The target is a C-type lectin domain-containing protein from Panagrolaimus.

Target sequence: MKSTTTTVTKYPIYANCTHPFIYFEPTHSCYGNWNFTGPMDWTTGEAYCELYGAHLVSIHSYDKQRFLGAMVNIAHNGFWTGAFSNDGGKSWAWSDRTPWDYNPFYSGYPKLHASACGVVWTDGIADLGCNNKVQTICKKSL

Starting nanobody, numbered sequentially along the chain: QVQLVESGGGLVQAGGSLRLSCAASGSISGAKYIGWYRQAPGKQRELVAAIHGNGPPKYADSVKGRFTLSRDNAKNTVYLQMNSLKPEDTAVYYCNVVRGQRYWGQGTQVTVSS

A model of the two together, with the target as the first chain:
Amino acid sequence: MKSTTTTVTKYPIYANCTHPFIYFEPTHSCYGNWNFTGPMDWTTGEAYCELYGAHLVSIHSYDKQRFLGAMVNIAHNGFWTGAFSNDGGKSWAWSDRTPWDYNPFYSGYPKLHASACGVVWTDGIADLGCNNKVQTICKKSL
Amino acid sequence: QVQLVESGGGLVQAGGSLRLSCAASGSISGAKYIGWYRQAPGKQRELVAAIHGNGPPKYADSVKGRFTLSRDNAKNTVYLQMNSLKPEDTAVYYCNVVRGQRYWGQGTQVTVSS
């Protein structure tokens, strides 16, 4: 059971995230976008995250979805997530190989039935063709 | 389509050196990502060293100071110089290139005996 407090923030020794990554306590992970690289296709974005020991983000809870939506609002753009489909949107997986155990999609999505990838917006992810160039957001677990 | 062929693996004693080569069938100068990954038995494939765009090489912490990634665009070849090898470096090493799609070589076995 995780202890909660309304007044005190504690920084465990393993919470050190290397700039430009930002620490997010509820998942004990570092999150970053790469303002030097600009938008990339999904495949390049995943490989770039791997360069930093990270993966494109995965979404396993409503709280994580809301956190990413807030980042979308701050940045005024969507981000590639690790979501991909090799069967036209019938089944989905995360590039970090974590289970697909939560439905992160906007209502009415996914819509594509070919190879597709997931981009996060304020209220969930939408499927998009994987060759589109979108900003990346990488997650590195601590 | 890009085809990748790794070579230079083999059996080496701890403390020894190997140089892996990855020959590409097409130009690598336009590749957005070039790297080496390794996979030990029963483990997930992990990044060893990579270059994104024209930036400097980056290395996994476990190999920093021991391994050097380089490329020769004229020869369409990527190299991994592996020095001070340890038994923990034993794995199949894979070349990886991203150019629209992600391409992998067949892998080359590196075995480091104690």
């Amino acid at each position: 059971m995780k202890s909660t407090t309304t007044t005190v923030t504690k920084y465990p020794i393993y919470a050190n995230c290397t700039h430009p990554f930002i620490y997010f306590e509820p998942t004990h992970s570092c999150y970053g976008n790469w303002n030097f690289t600009g938008p990339m296709d999904w495949t390049t974005g995943e490989a770039y995250c791997e360069l930093y020991g990270a993966h494109l983000v995965s979404i396993h809870s409503y709280d994580k979805q809301r956190f990413l939506g807030a980042m979308v609002n701050i940045a005024h753009n969507g981000f590639w997530t690790g979501a991909f489909s090799n069967d036209g949107g019938k089944s989905w997986a995360w590039s970090d190989r974590t289970p697909w155990d939560y439905n992160p999609f906007y209502s009415g999505y996914p819509k594509l039935h070919a190879s597709a990838c997931g981009v996060v917006w304020t209220d969930g992810i939408a499927d998009l063709g994987c060759n589109n160039k979108v900003q990346t957001i990488c997650k590195k677990s601590l | 389509q890009v085809q990748l062929v790794e070579s230079g693996g083999g059996l080496v004693q701890a403390g020894g050196s190997l140089r892996l080569s990855c020959a590409a069938s097409g130009s690598i100068s336009g590749a957005k990502y070039i790297g080496w990954y390794r996979q030990a038995p029963g483990k997930q494939r992990e990044l060893v060293a990579a270059i994104h765009g024209n930036g400097p090489p980056k290395y996994a912490d476990s190999v920093k100071g021991r391994f050097t990634l380089s490329r020769d665009n004229a020869k369409n070849t990527v190299y991994l110089q592996m020095n001070s090898l340890k038994p923990e470096d034993t794995a199949v090493y894979y070349c990886n290139v991203v150019r629209g799609q992600r391409y992998w070589g067949q892998g080359t076995q590196v075995t480091v005996s104690s």

All structures and binding effects described here were predicted by a model, and none is an experimental finding.

The first mutant changed K to R at position 58 in the nanobody's CDR2 and R to F at position 102 in CDR3. K58 had rested against target L51 and Y52, while R102 had touched target T43 and A47 and formed a salt bridge with E50. The pair was computed to be strongly unfavorable. No reliable pose emerged, possibly because phenylalanine could not replace the charge pairing with E50.

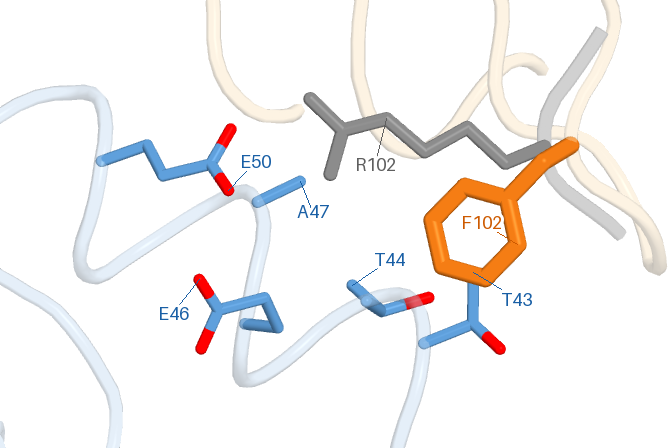
R to F at position 102, overlaid on the earlier pose near target T43, A47 and E50, with the old side chain gray, the new one orange and target residues blue. Dashes in these pictures mark polar contacts in a single prediction; the text goes by what most predictions agree on, which may be fewer bonds.

Again from the starting design, a mutant combined H to F at position 52, K to E at 58 and V to I at 98. H52, in CDR2, had touched target T37 and Y48, K58 the L51/Y52 pair, and V98, in CDR3, T43 and T44. By the model, it was far less likely to bind. Without a dependable pose, no single mutation could be blamed.

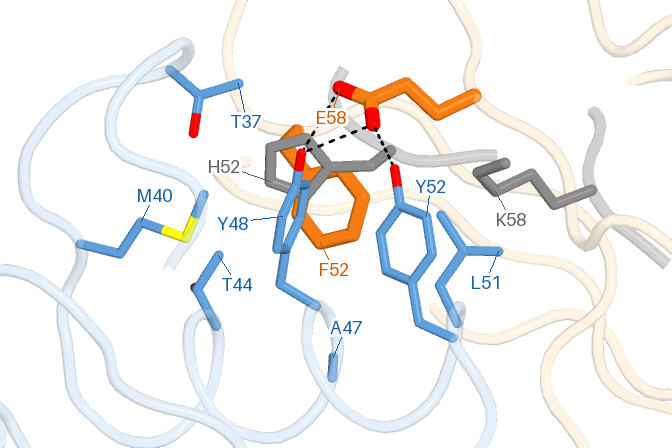
H to F at 52 and K to E at 58, near target Y48, L51 and Y52.

Next came I to D at position 51 and V to P at 98. The nanobody's I51 had made no steady target contact, whereas V98 had lain against target T43 and T44. The modelled interface deteriorated sharply, and its geometry became uncertain. A new charge or a constrained backbone may have disturbed the loops.

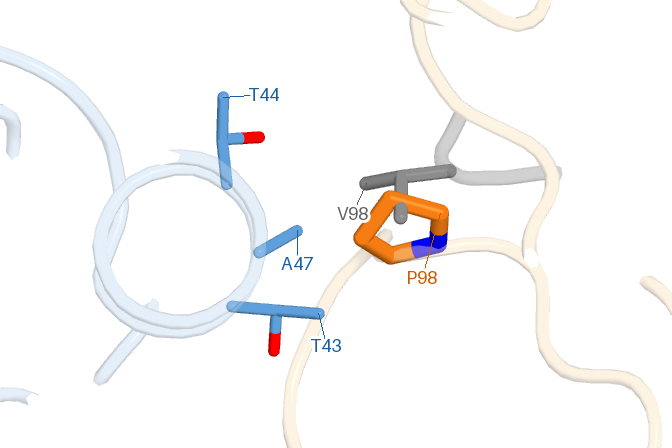
V to P at 98, near target T43, T44 and A47.

K to R at position 58 was then paired with V to T at 98, altering the same contacts with target L51/Y52 and T43/T44. This was computed to be highly unfavorable. Both mutations were modest chemically, and the unsettled pose offered no explanation.

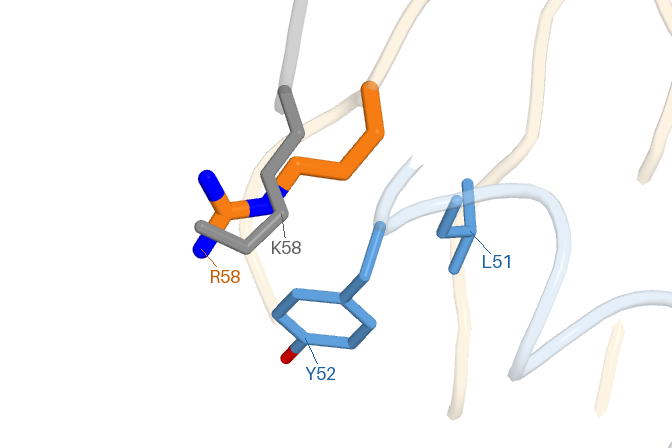
K to R at 58, near target L51 and Y52.

Another mutant carried K to N at position 32, in CDR1, and H to F at 52. K32 had leaned on target T44, and H52 on T37 and Y48. The modelled interface improved greatly, making this the best design so far. N32 kept the contact with T44 and added a hydrogen bond to it. F52 lay against target M40, T44, Y48 and L51, although V98 lost its contact with T44. A nonpolar ring plausibly suited this largely hydrophobic patch, but F52 had also appeared in an unfavorable mutant, so the gain could not be assigned to it alone.

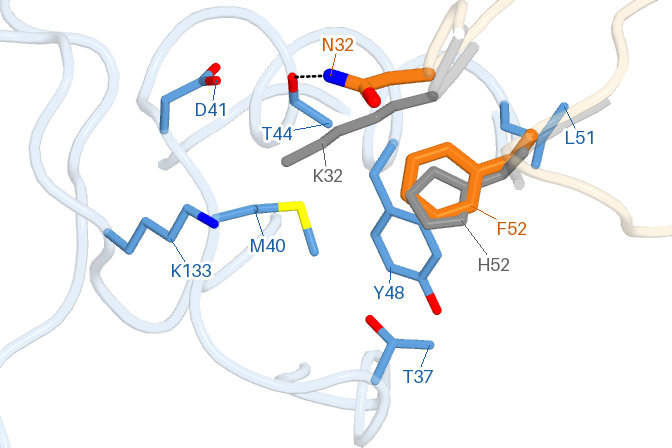
H to F at 52 and K to N at 32, near target M40, T44, Y48 and L51.

With N32 and F52 carried forward, F to L at position 52 and K to V at 58 were tested. F52 had spanned the hydrophobic patch, and K58 had reached target L51 and Y52. The model rated this mutant much less likely to bind. L52 touched only target Y48, and V58 only L51. R102 regained a contact with target T43, but the smaller side chains apparently left too much surface uncovered.

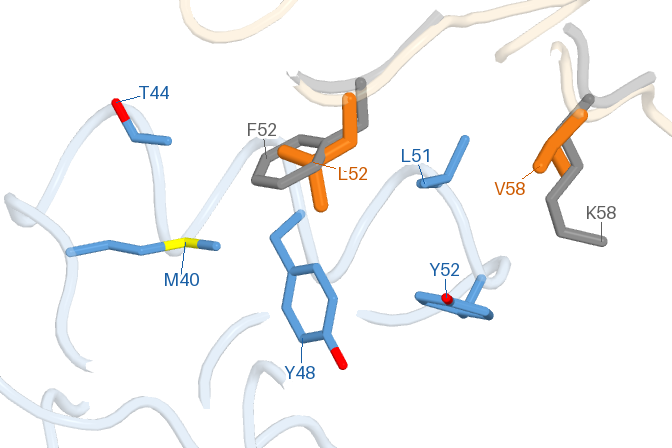
F to L at 52 and K to V at 58, near target M40, Y48, L51 and Y52.

N to D at position 32, F to Y at 52 and R to Y at 102 altered the hydrogen bond to target T44, the ring on the patch and the salt bridge to E50. The combination was computed to be very unfavorable. No pose was trustworthy; an added charge near target D41 and the lost bridge were both possible causes.

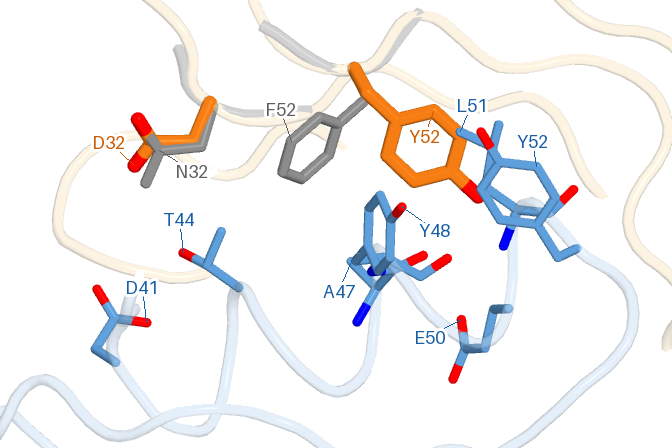
F to Y at 52 and N to D at 32, overlaid near target D41, T44 and Y48.

The same three contacts were changed by N to F at position 32, F to L at 52 and R to Y at 102. The modelled interface deteriorated severely. Placement was uncertain, but phenylalanine could not have kept the side-chain hydrogen bonding of N32, nor tyrosine the salt bridge.

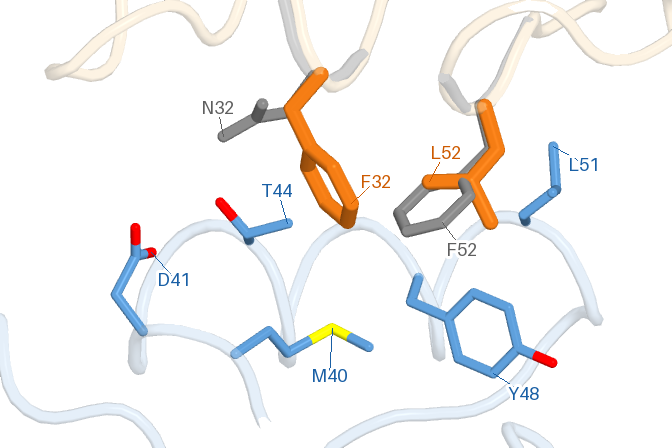
F to L at 52 and N to F at 32, overlaid near target M40, T44 and Y48.

A further mutant took A to K at position 50, K to P at 58 and Q to S at 101. A50 had only grazed target L51, and Q101 target T43, while K58 had rested on L51 and Y52. By the model, binding became far less likely. No clear pose formed, perhaps because lysine crowded target L51 or proline distorted the nanobody's backbone.

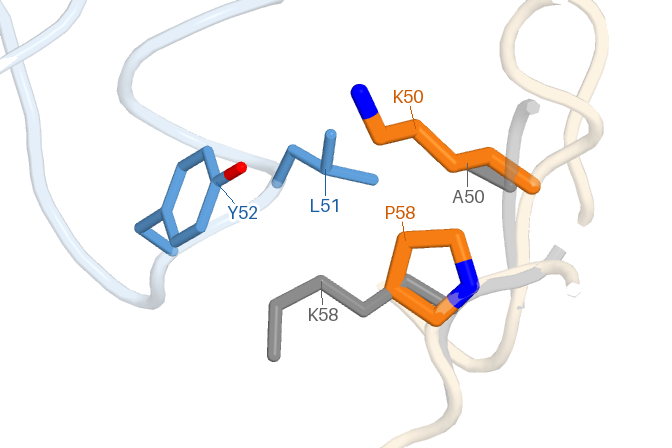
K to P at 58 and A to K at 50, overlaid near target L51 and Y52.

F to I at position 52 and V to S at 98 replaced the ring on the patch and the side chain against target T43. The computed effect was strongly unfavorable. The pose was unresolved, though both mutations reduced the nonpolar surface available for packing.

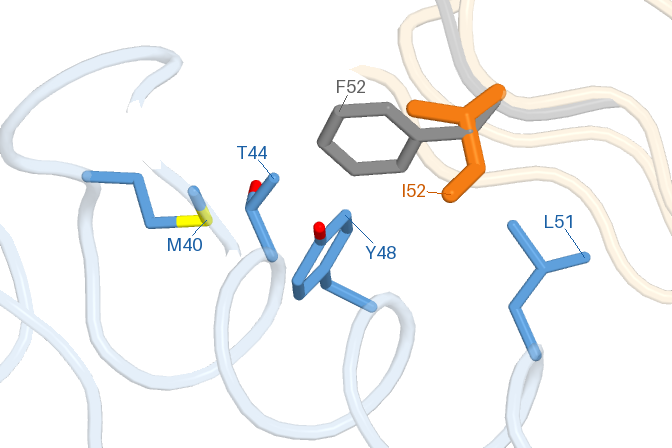
F to I at 52, overlaid near target M40, T44, Y48 and L51.

N to W at position 32, Y to W at 33 and R to F at 102 followed. N32 had bonded to target T44, its CDR1 neighbor Y33 had covered A47 and L51, and R102 had paired with E50. The modelled interface deteriorated markedly, leaving no credible pose. Two tryptophans may have been too bulky, and the salt bridge was again removed.

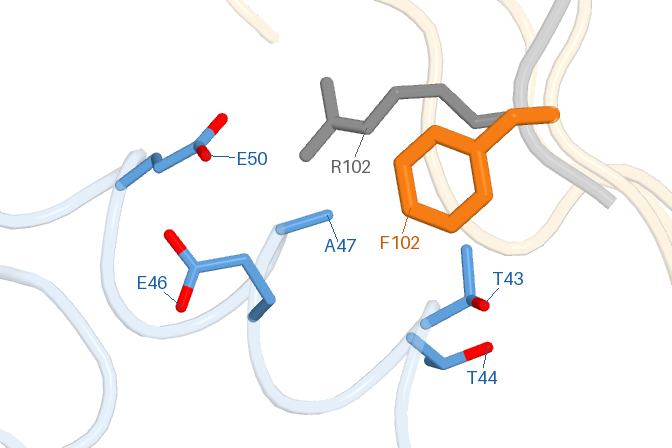
R to F at 102, overlaid near target T43, A47 and E50.

F to P at position 52 and R to K at 102 changed the residues facing the patch and target E50. This mutant was much less likely to bind, by the model. It had no convincing pose. Lysine preserved the charge, so the lost ring or arginine's particular geometry may have mattered.

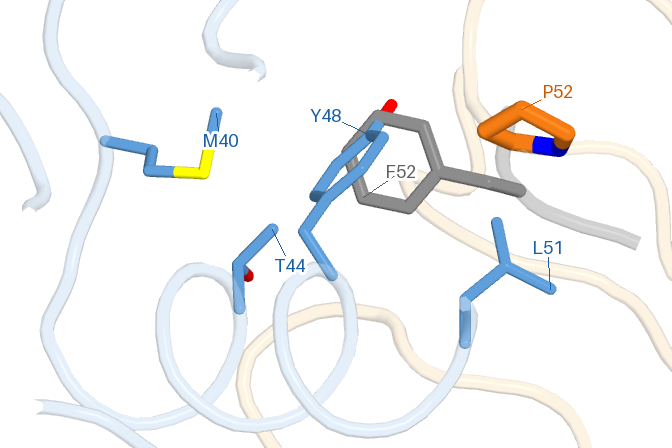
F to P at 52, near target M40, T44, Y48 and L51.

A to N at position 50 and G to S at 100 enlarged two residues that had just brushed target L51 and T43, respectively. They were computed to be highly unfavorable together. The model could not place the nanobody with confidence, hinting that at least one site had little room or needed its original backbone shape.

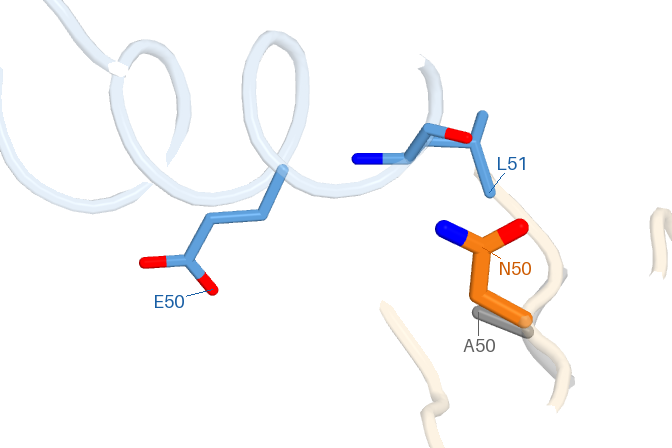
A to N at 50, overlaid near target E50 and L51.

Y to K at position 33, V to L at 98 and R to N at 102 affected contacts with target A47/L51, T43 and E50, respectively. The modelled interface deteriorated steeply. No firm pose remained; a charge beside nonpolar residues and the missing salt bridge could each have contributed.

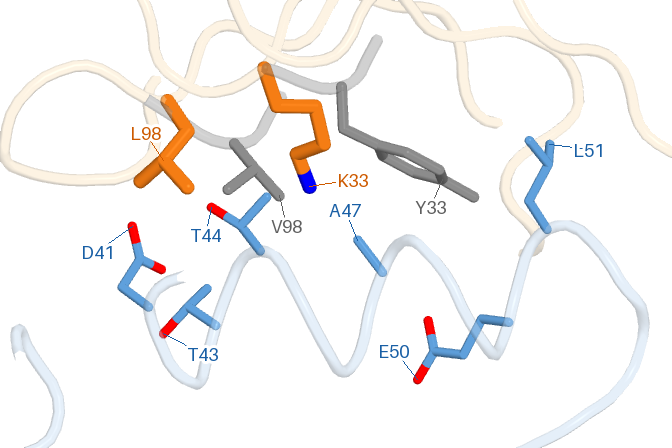
V to L at 98 and Y to K at 33, near target T43, A47 and L51.

Another combination was Y to F at position 33, F to V at 52 and Q to L at 101. These residues had met target A47/L51, the hydrophobic patch and, faintly, T43. The model made binding far less likely. The pose was doubtful, but valine was probably too short to cover the patch.

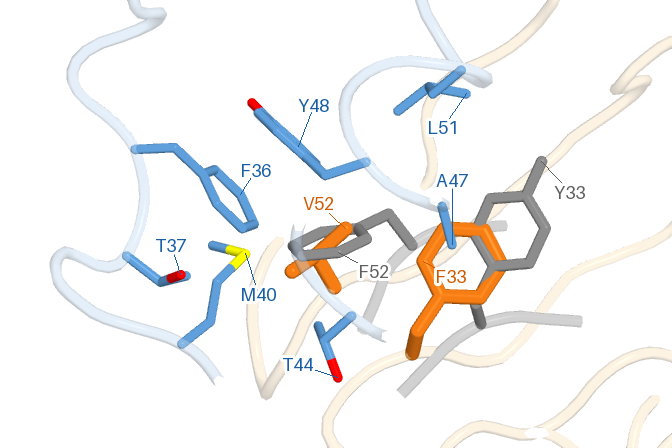
F to V at 52 and Y to F at 33, near target M40, A47, Y48 and L51.

K to R at position 58 was joined by V to I at 98 and G to Y at 100. K58 had touched target L51 and Y52, V98 had touched T43, and G100 had skimmed it. The result was computed to be very unfavorable. No pose stood out, and a large ring replacing a loop glycine was one possible cause.

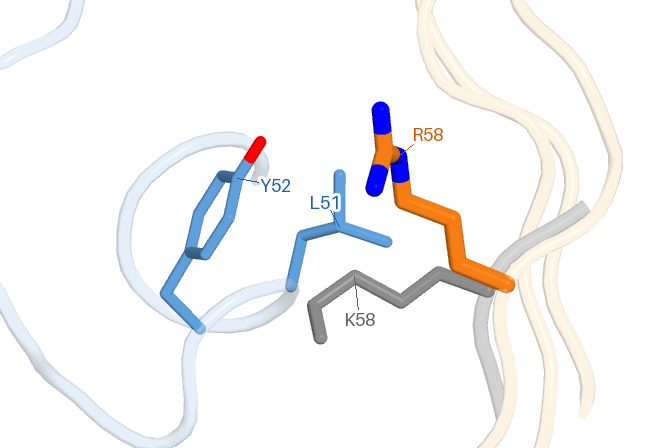
K to R at 58, overlaid near target L51 and Y52.

Y to E at position 33, F to I at 52 and K to R at 58 changed three residues that had all touched target L51. The modelled interface deteriorated heavily. Its geometry was unreliable, though the loss fitted the pattern of every mutant that gave up F52.

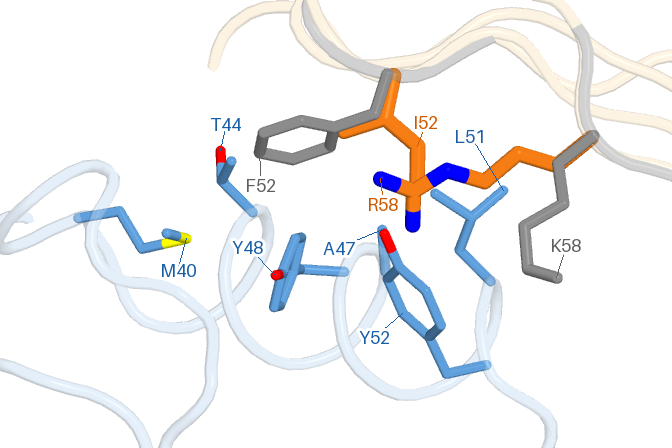
F to I at 52 and K to R at 58, overlaid near target Y48, L51 and Y52.

Y to A at position 33, K to E at 58 and V to I at 98 were then combined. Y33 had covered target A47 and L51, K58 had lain against L51 and Y52, and V98 against T43. By the model, this mutant was more likely to bind, and it became the best design so far. A33 only grazed target T44, E58 hydrogen-bonded to target Y52, and I98 kept the T43 contact. The nanobody's L47 and F52 both gained contact with target A47, and N32 switched its hydrogen bond from T44 to D41. Removing the tyrosine may have let the surfaces settle differently. F52, E58 and I98 had been unfavorable together alongside K32 and Y33, so their effect appeared to depend on CDR1.

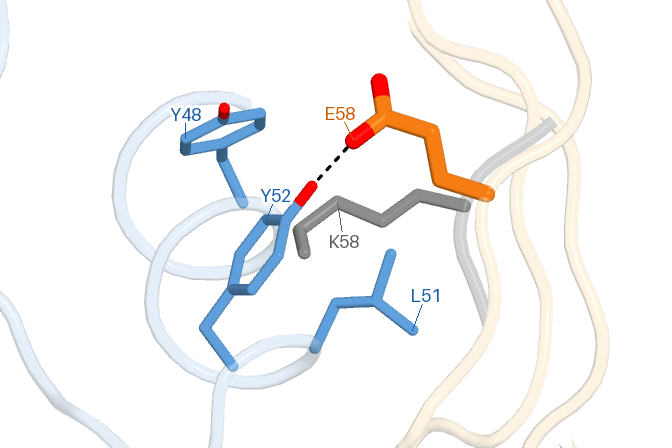
K to E at 58, with the old nanobody laid onto the new pose near target Y48, L51 and Y52.

That mutant, carrying N32, A33, F52, E58 and I98, was the best overall. It was predicted to be far more likely to bind than the start, although its modelled interface was only moderately confident.

Final sequence: QVQLVESGGGLVQAGGSLRLSCAASGSISGANAIGWYRQAPGKQRELVAAIFGNGPPEYADSVKGRFTLSRDNAKNTVYLQMNSLKPEDTAVYYCNVIRGQRYWGQGTQVTVSS

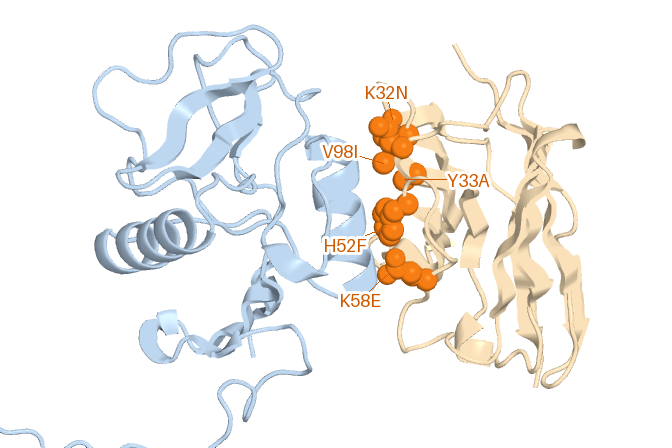
The final complex, with the target pale blue, the nanobody pale orange and the side chains that differ from the start as orange spheres.

For this target, the predictions favored covering the helical face from T43 to Y52 and pairing its polar groups. Phenylalanine at nanobody position 52 spanned target M40, T44, A47, Y48 and L51, supported by framework L47, while I98 supplied a branched nonpolar contact with target T43. Around them, N32 hydrogen-bonded to target D41 and E58 to target Y52, and framework Q44 rested on target R97. Target E50 was held by a hydrogen bond from framework Y37 and a salt bridge from R102. A small residue at position 33 suited this arrangement.

The predictions disfavored mutants that replaced F52 or R102, put arginine at 58, introduced proline at 52, 58 or 98, or enlarged A50 or G100. Since every mutant carried several mutations, these preferences applied to combinations, and no single residue's contribution was established.